Researcher: The target is a mobile element protein from Euryarchaeota.

Target sequence: MYSMLKAYKYRIYPSKKQKEMIQVHFGACRFVYNWALEQKIKTYEQTGKSISRFDLQHILVHEVKPSNEWLKEANSQALLASLVNVESAFTKFFREKSGFPKFKSKKNPVQSYQMAQHYAVDFEKQIIKLPKIGEVKTILHRRFEGKLKTATISRSSTGKYYISILVDNEKDILKSRTFQNQLQ

Starting minibinder sequence: QYIPEAIFLRDNFLSALERLRDLGDPDAYREFRKEFNKLQRYFRKKFDEYDRKGDGDDEDFSEILKEYLEQLEKLFRRLLREILKARRKDEFQ

Co-folded model of the target and the binder:
Amino acid sequence: MYSMLKAYKYRIYPSKKQKEMIQVHFGACRFVYNWALEQKIKTYEQTGKSISRFDLQHILVHEVKPSNEWLKEANSQALLASLVNVESAFTKFFREKSGFPKFKSKKNPVQSYQMAQHYAVDFEKQIIKLPKIGEVKTILHRRFEGKLKTATISRSSTGKYYISILVDNEKDILKSRTFQNQLQ
Amino acid sequence: QYIPEAIFLRDNFLSALERLRDLGDPDAYREFRKEFNKLQRYFRKKFDEYDRKGDGDDEDFSEILKEYLEQLEKLFRRLLREILKARRKDEFQ
């Protein structure tokens, strides 16, 4: 049995209220990402060591969110995804010759946030259920089977909204090979 | 000529230096660029002298390389401090 990761991108059609909530998530996840990057840099500058993602999560929950109550409007799994992304970027910088991580800007014409879990896809109703946002109208023209992984919610430079869903299709390679052989 | 660690740290320093330009601190950018260039020229001369003499041993080479890495790491940490300072200034604007 193979694991095969495939990304599926769909246009989503959020209501005005849902767009406002998505934009809150863009800002909250950007704030947490930039805050976490600052902590990684600060700790490395002071000690030569990187602060762990788990220590950052503790500080986020017990200090940062209480001092920035607007962050509570965003889904907690989305904020945690920002911490994972910072850790990955910082590790890649020091170990894999990736460039120094950039701070995220609200002036970027493309905005996005990610979450690893707690969203749902309903092909019958043609919706994506997003925590804190609700059921978002979606055109799900391509069906898929498999385990839902990281999703990315984005707004393009033209103001259109999308979701990109990473799916682990453990059987896709076997089905594809068998099906192709039978068609020949 | 360079060991992989020295090349890696140098490239890391240069990529981090670009963050000062992203954050709109051209004076700090120019200062660190000048200090980096001075450091590179100084140690290039030290390594060229080692090669030209031809009678240096492995310990002499290692000492030059160790000093280079130590000075580059110190400069890198100072750069990180300036990145944080520039970020905090940008955050209040």
């Amino acid at each position: 049995m193979y694991s095969m990761l495939k990304a599926y991108k769909y246009r989503i059609y959020p209501s005005k209220k849902q767009k406002e909530m998505i934009q809150v998530h863009f800002g909250a996840c950007r704030f947490v990402y930039n805050w976490a990057l600052e902590q990684k840099i600060k700790t490395y500058e002071q000690t030569g060591k990187s602060i762990s993602r788990f220590d950052l999560q503790h500080i986020l929950v017990h200090e940062v969110k209480p001092s920035n109550e607007w962050l509570k409007e965003a889904n907690s799994q989305a904020l945690l995804a920002s911490l994972v992304n910072v850790e990955s970027a910082f590790t890649k910088f020091f170990r894999e010759k990736s460039g120094f991580p950039k701070f995220k800007s609200k002036k970027n014409p493309v905005q996005s946030y990610q979450m690893a879990q707690h969203y749902a896809v309903d092909f019958e109703k043609q919706i994506i259920k997003l925590p804190k946002i609700g059921e978002v109208k979606t055109i799900l023209h391509r069906r898929f089977e498999g385990k839902l992984k990281t999703a990315t919610i984005s707004r393009s430079s033209t103001g259109k909204y999308y979701i990109s869903i990473l799916v682990d299709n453990e059987k896709d390679i076997l089905k594809s090979r068998t099906f192709q052989n039978q068609l020949q | 000529q360079y060991i992989p660690e020295a090349i890696f740290l140098r490239d890391n320093f240069l990529s981090a230096l670009e963050r000062l330009r992203d954050l709109g601190d051209p004076d700090a950018y120019r200062e660190f660029r000048k200090e980096f260039n001075k450091l590179q020229r100084y140690f290039r001369k030290k390594f060229d002298e080692y090669d030209r003499k031809g009678d240096g041993d492995d310990e002499d080479f290692s000492e030059i390389l160790k000093e280079y890495l130590e000075q580059l790491e110190k400069l890198f940490r100072r750069l990180l401090r300036e990145i944080l300072k520039a970020r905090r200034k940008d955050e209040f604007q």

Modeller: All structures and outcomes here are computed predictions, not measurements.

Researcher: What comes of changing the binder's glutamate 73 to leucine and arginine 81 to glutamine? From helix 3, they make a hydrogen bond to target Tyr44 and a salt bridge to target Glu45, respectively.

Modeller: This variant is expected to be a weaker binder than the start, which remains the parent sequence. It has no reliable placement on the target, perhaps because both polar links are disrupted.

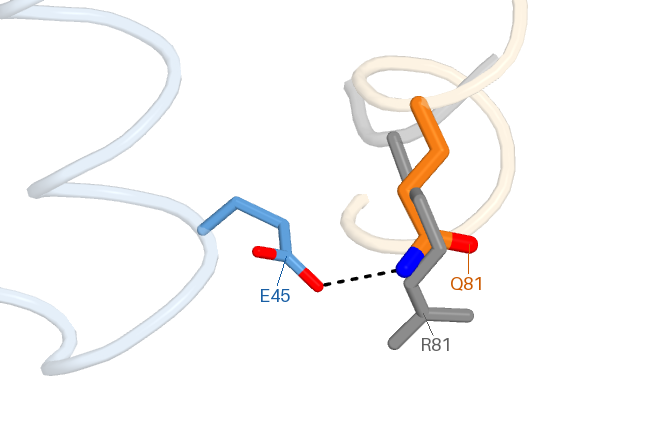
Arginine 81 to glutamine beside target Glu45, with the old side chain gray, the new one orange and target residues blue. Throughout, dashed lines are the polar contacts of just the one model drawn; some don't hold up in repeat predictions, and the text doesn't count them.

Researcher: What about leucine 80 to glutamine? This helix 3 leucine sits against target Ile41, Tyr44, Glu45 and Phe100.

Modeller: The replacement is predicted to destabilize the complex. Its contacts are uncertain, but a polar amide probably suits this largely hydrophobic patch poorly.

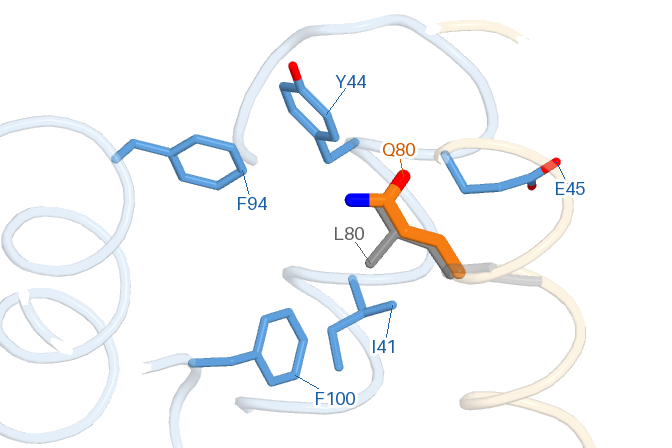
Leucine 80 to glutamine, overlaid on the earlier pose, with target Ile41, Tyr44 and Phe100.

Researcher: And arginine 19 to phenylalanine, glutamate 73 to leucine and leucine 84 to phenylalanine? The original residues touch, respectively, target Phe100 and Lys102; Tyr44; and Glu38, Ile41 and Lys42.

Modeller: A weaker binder is expected. With no dependable arrangement to inspect, the three effects cannot be separated.

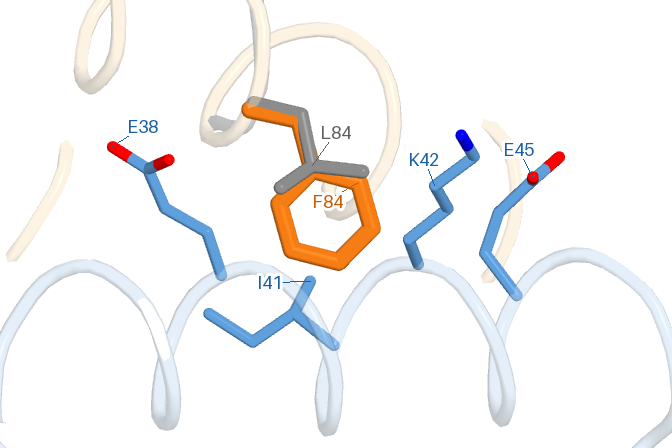
Leucine 84 to phenylalanine, overlaid on the earlier pose, with target Glu38, Ile41 and Lys42.

Researcher: How does arginine 77 to phenylalanine fare? In helix 3, the arginine only grazes target Tyr44, Glu45, Thr47 and Gly48.

Modeller: It is predicted to destabilize the complex, leaving the binder's position uncertain. A positive charge near target Glu45 may matter even without close contact.

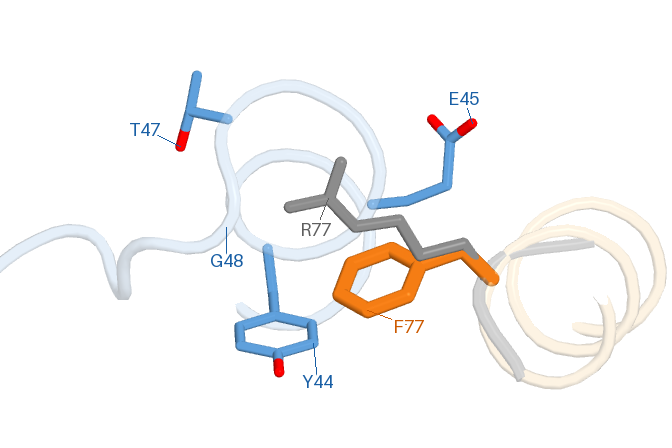
Arginine 77 to phenylalanine, overlaid on the earlier pose, with target Tyr44 and Glu45.

Researcher: Consider alanine 16 to asparagine with leucine 84 to glutamine. The helix 1 alanine meets target Phe100, and the helix 3 leucine meets target Glu38, Ile41 and Lys42.

Modeller: The pair is expected to give a weaker binder. No clear placement emerges; making two nonpolar contacts polar is a plausible cause.

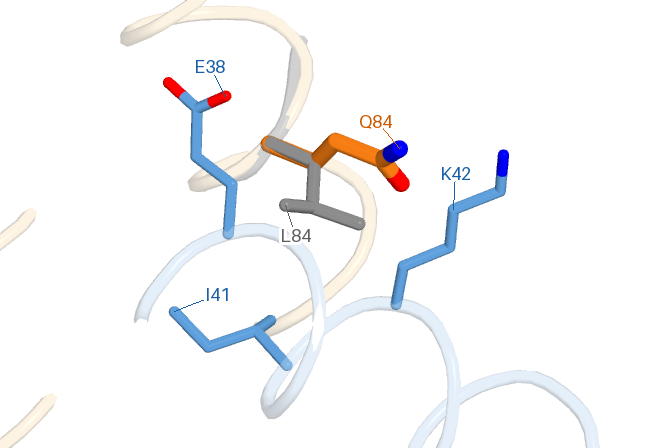
Leucine 84 to glutamine, overlaid on the earlier pose, with target Glu38, Ile41 and Lys42.

Researcher: What of arginine 77 to histidine, arginine 81 to tyrosine and arginine 87 to asparagine? The first two lie by target Glu45, while the third, in a loop, contacts target Asn34, Glu38 and Phe103.

Modeller: Together they are predicted to destabilize the complex. The new contacts are unresolved, but losing salt bridges to both target glutamates may contribute.

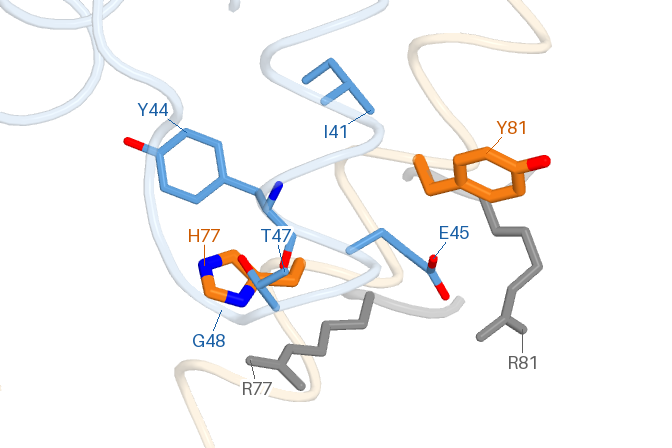
Arginine 77 to histidine and arginine 81 to tyrosine, with target Ile41, Tyr44 and Glu45.

Researcher: And leucine 84 to tryptophan alone, where the leucine meets target Glu38, Ile41 and Lys42?

Modeller: That variant is expected to be a weaker binder. It cannot be positioned reliably, and the bulky indole may not fit there.

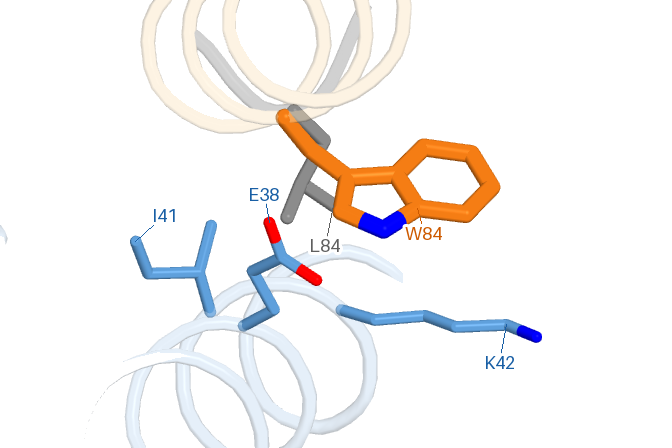
Leucine 84 to tryptophan, with target Glu38, Ile41 and Lys42.

Researcher: Take phenylalanine 8 to methionine, phenylalanine 76 to leucine and leucine 84 to glutamate. The helix 1 ring touches target Lys97, the helix 3 ring touches target Tyr44 and Phe93, and the leucine adjoins target Glu38.

Modeller: The prediction is a destabilized complex of uncertain geometry. Lost aromatic packing or a negative charge beside target Glu38 could each be responsible.

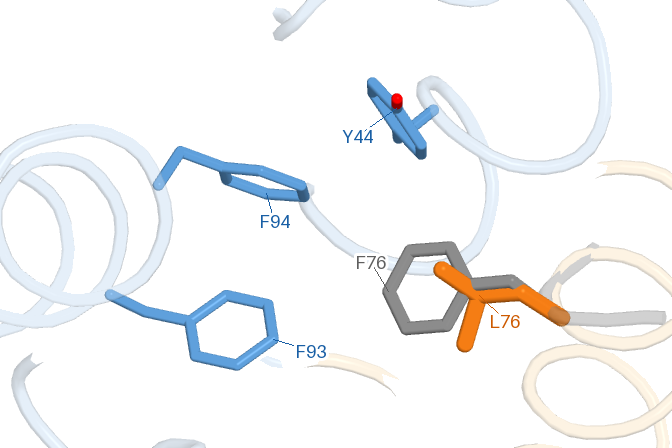
Phenylalanine 76 to leucine, overlaid on the earlier pose, with target Tyr44, Phe93 and Phe94.

Researcher: What about serine 15 to alanine, arginine 19 to lysine and leucine 84 to glutamate? The first two hydrogen-bond to the backbone of target Phe100; the leucine rests against target Glu38, Ile41 and Lys42.

Modeller: This combination is expected to be a weaker binder, with no trustworthy placement. The glutamate may again be unwelcome, though its effect is not isolated.

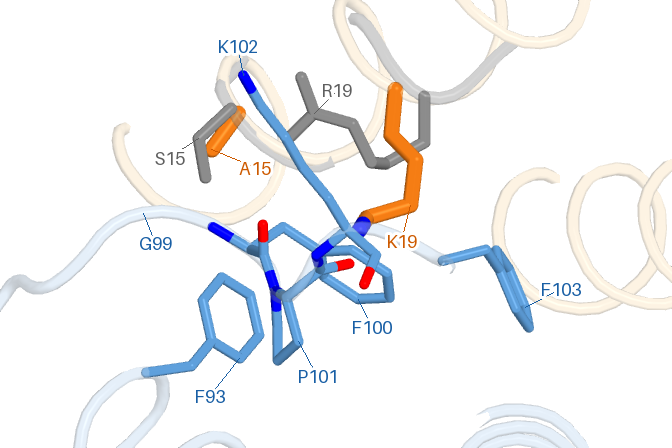
Arginine 19 to lysine and serine 15 to alanine, overlaid on the earlier pose, with target Gly99, Phe100 and Lys102.

Researcher: And aspartate 22 to tryptophan? This helix 1 aspartate just brushes target Lys102.

Modeller: It is predicted to destabilize the complex, so the start is still the parent sequence. The ring's contacts are unclear, but removing a negative charge near that lysine may cost some attraction.

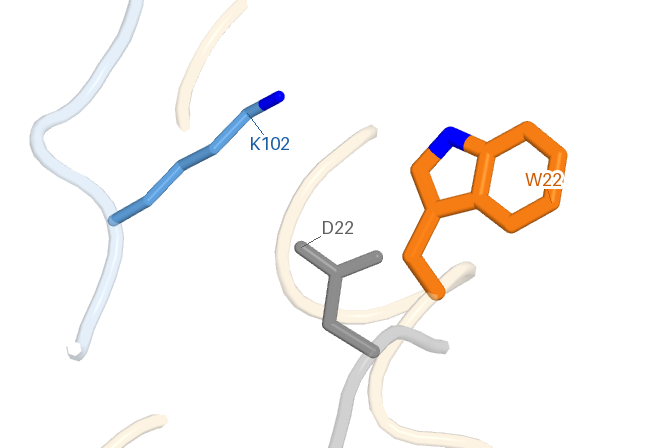
Aspartate 22 to tryptophan, with target Lys102.

Researcher: How about arginine 19 to tyrosine? The helix 1 arginine lies against target Phe100, bonding to its backbone, and against the similarly charged target Lys102.

Modeller: This variant is expected to be a stronger binder and becomes the parent sequence. The tyrosine contacts target Phe100, Lys102 and Phe103, and hydrogen-bonds to the Phe103 backbone. Broader packing and relief of charge repulsion probably help. Elsewhere, binder Arg77 settles against target Glu45, while binder Ser15 loses its packing with target Gly99, and binder Arg87 with target Asn34 and Glu38.

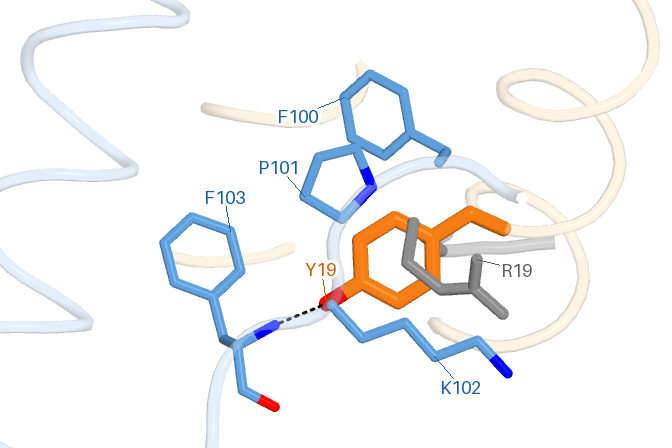
Arginine 19 to tyrosine, with target Phe100, Lys102 and Phe103.

Researcher: What does arginine 77 to tyrosine do, now that the arginine rests on target Glu45?

Modeller: It is predicted to destabilize the complex greatly. No reliable arrangement remains; a rigid, neutral ring seems a poor substitute for a flexible cation beside glutamate.

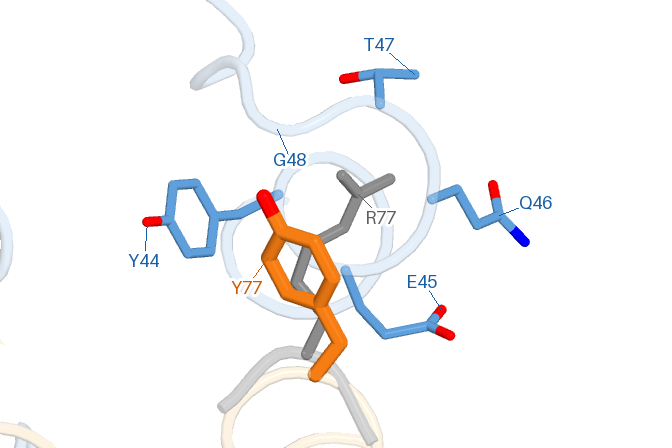
Arginine 77 to tyrosine, with target Tyr44, Glu45 and Gln46.

Researcher: And arginine 77 to histidine, at that same contact with target Glu45?

Modeller: A weaker binder is expected. Histidine hydrogen-bonds to that glutamate's backbone, which apparently does not compensate for arginine's reach and charge.

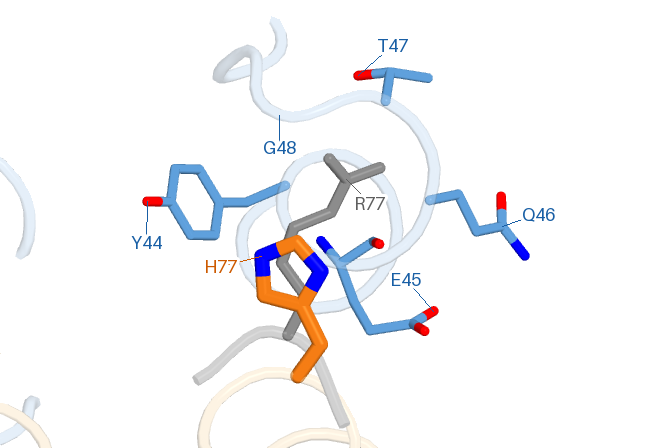
Arginine 77 to histidine, with target Tyr44, Glu45 and Gln46.

Researcher: What of leucine 80 to isoleucine, where the leucine touches target Ile41, Tyr44, Glu45 and Phe100?

Modeller: The variant is expected to be a far weaker binder and cannot be placed with confidence. Both residues are hydrophobic, so shape probably matters too: isoleucine branches closer to the backbone.

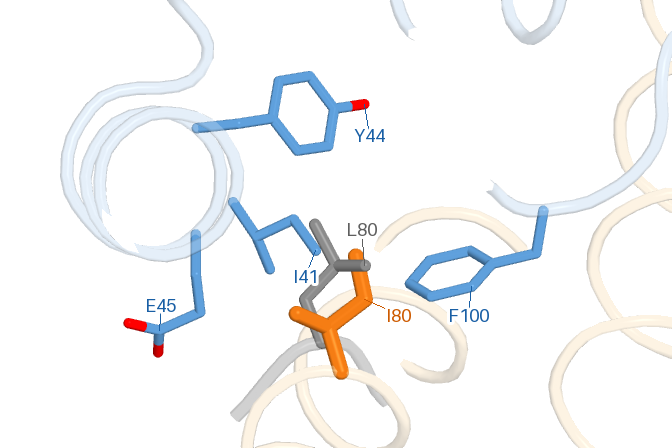
Leucine 80 to isoleucine, with target Ile41, Tyr44, Glu45 and Phe100.

Researcher: And arginine 87 to tyrosine? In the parent sequence, this loop arginine leans on target Phe103.

Modeller: The replacement is predicted to stabilize the complex and is carried forward. Tyrosine keeps the same partner, so the contacts alone do not explain the gain, though two aromatic rings may pack better.

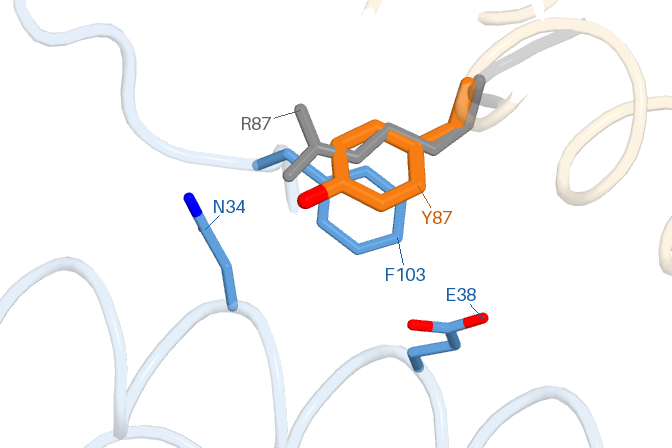
Arginine 87 to tyrosine, with target Asn34, Glu38 and Phe103.

Researcher: Consider aspartate 22 to glutamate with alanine 86 to threonine. The aspartate now forms a salt bridge with target Lys102; the helix 3 alanine has no lasting target contact.

Modeller: A stronger binder is expected, and both replacements join the parent sequence. The salt bridge persists, and threonine makes no consistent contact. Binder Lys89 takes over a salt bridge to target Glu38 from binder Arg88, which also loses its close approach to target Lys42. The backbones of binder Asp90 and Phe92 gain hydrogen bonds to target Lys106 and Arg30, respectively. This shift in the tail may explain the gain, but neither replacement can be credited alone.

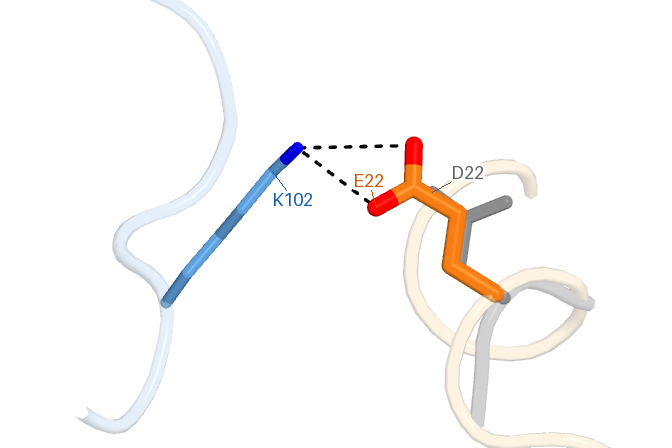
Aspartate 22 to glutamate, with target Lys102.

Researcher: What about aspartate 11 to serine, serine 15 to alanine and phenylalanine 47 to leucine? In helix 1, the aspartate skims target Lys97 and the serine bonds to the target Phe100 backbone. The helix 2 phenylalanine has no regular target partner.

Modeller: These are predicted to stabilize the complex, and all three are kept. Alanine gives up the hydrogen bond and nestles against target Phe93 and Gly99, while contacts at the other two positions are unchanged. That packing may help, but the alanine also appears in an earlier unfavorable combination and is never tested alone.

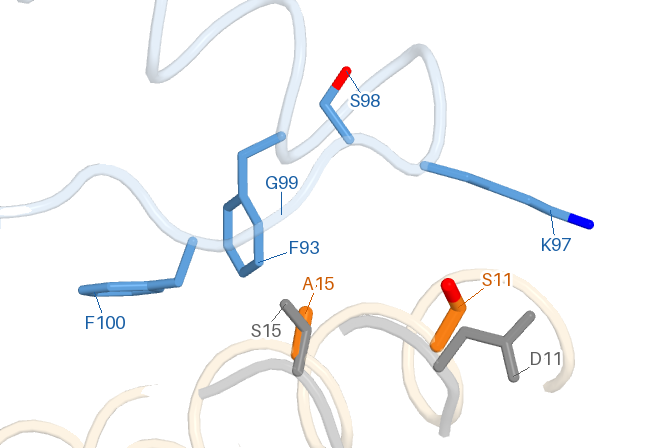
Serine 15 to alanine and aspartate 11 to serine, with target Phe93, Lys97, Gly99 and Phe100.

Researcher: Which design is best overall?

Modeller: That last variant, expected to be a far stronger binder than the start: QYIPEAIFLRSNFLAALEYLRELGDPDAYREFRKEFNKLQRYFRKKLDEYDRKGDGDDEDFSEILKEYLEQLEKLFRRLLREILKTYRKDEFQ

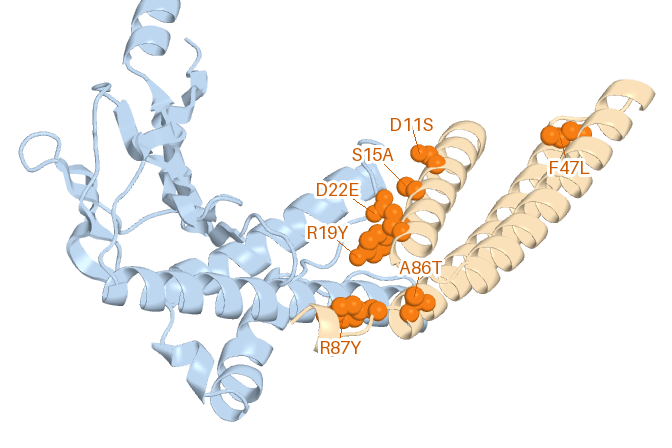
The whole final complex, with the target pale blue, the binder pale orange and side chains that differ from the start as orange spheres.

Researcher: What does this target want from a binder?

Modeller: The predictions favor a nonpolar center, with binder Ala16, Phe76, Leu80, Ile83 and Leu84 covering target Ile41, Tyr44, Phe93 and Phe100. They also favor tyrosines at binder positions 19 and 87 against target Phe103, each supported by a single replacement.

Around that center, they favor complementary polar groups: binder Arg77 and Arg81 by target Glu45, binder Glu73 by target Tyr44, and an acidic binder residue 22 by target Lys102. Binder Ser11, Ala15, Glu22, Leu47 and Thr86 have support only in combinations.

The predictions argue against rings at binder position 77, tryptophan at 22 or 84, and either polarity or altered branching at 80. Every variant that replaces binder Arg77, Leu80 or Leu84 is expected to bind more weakly.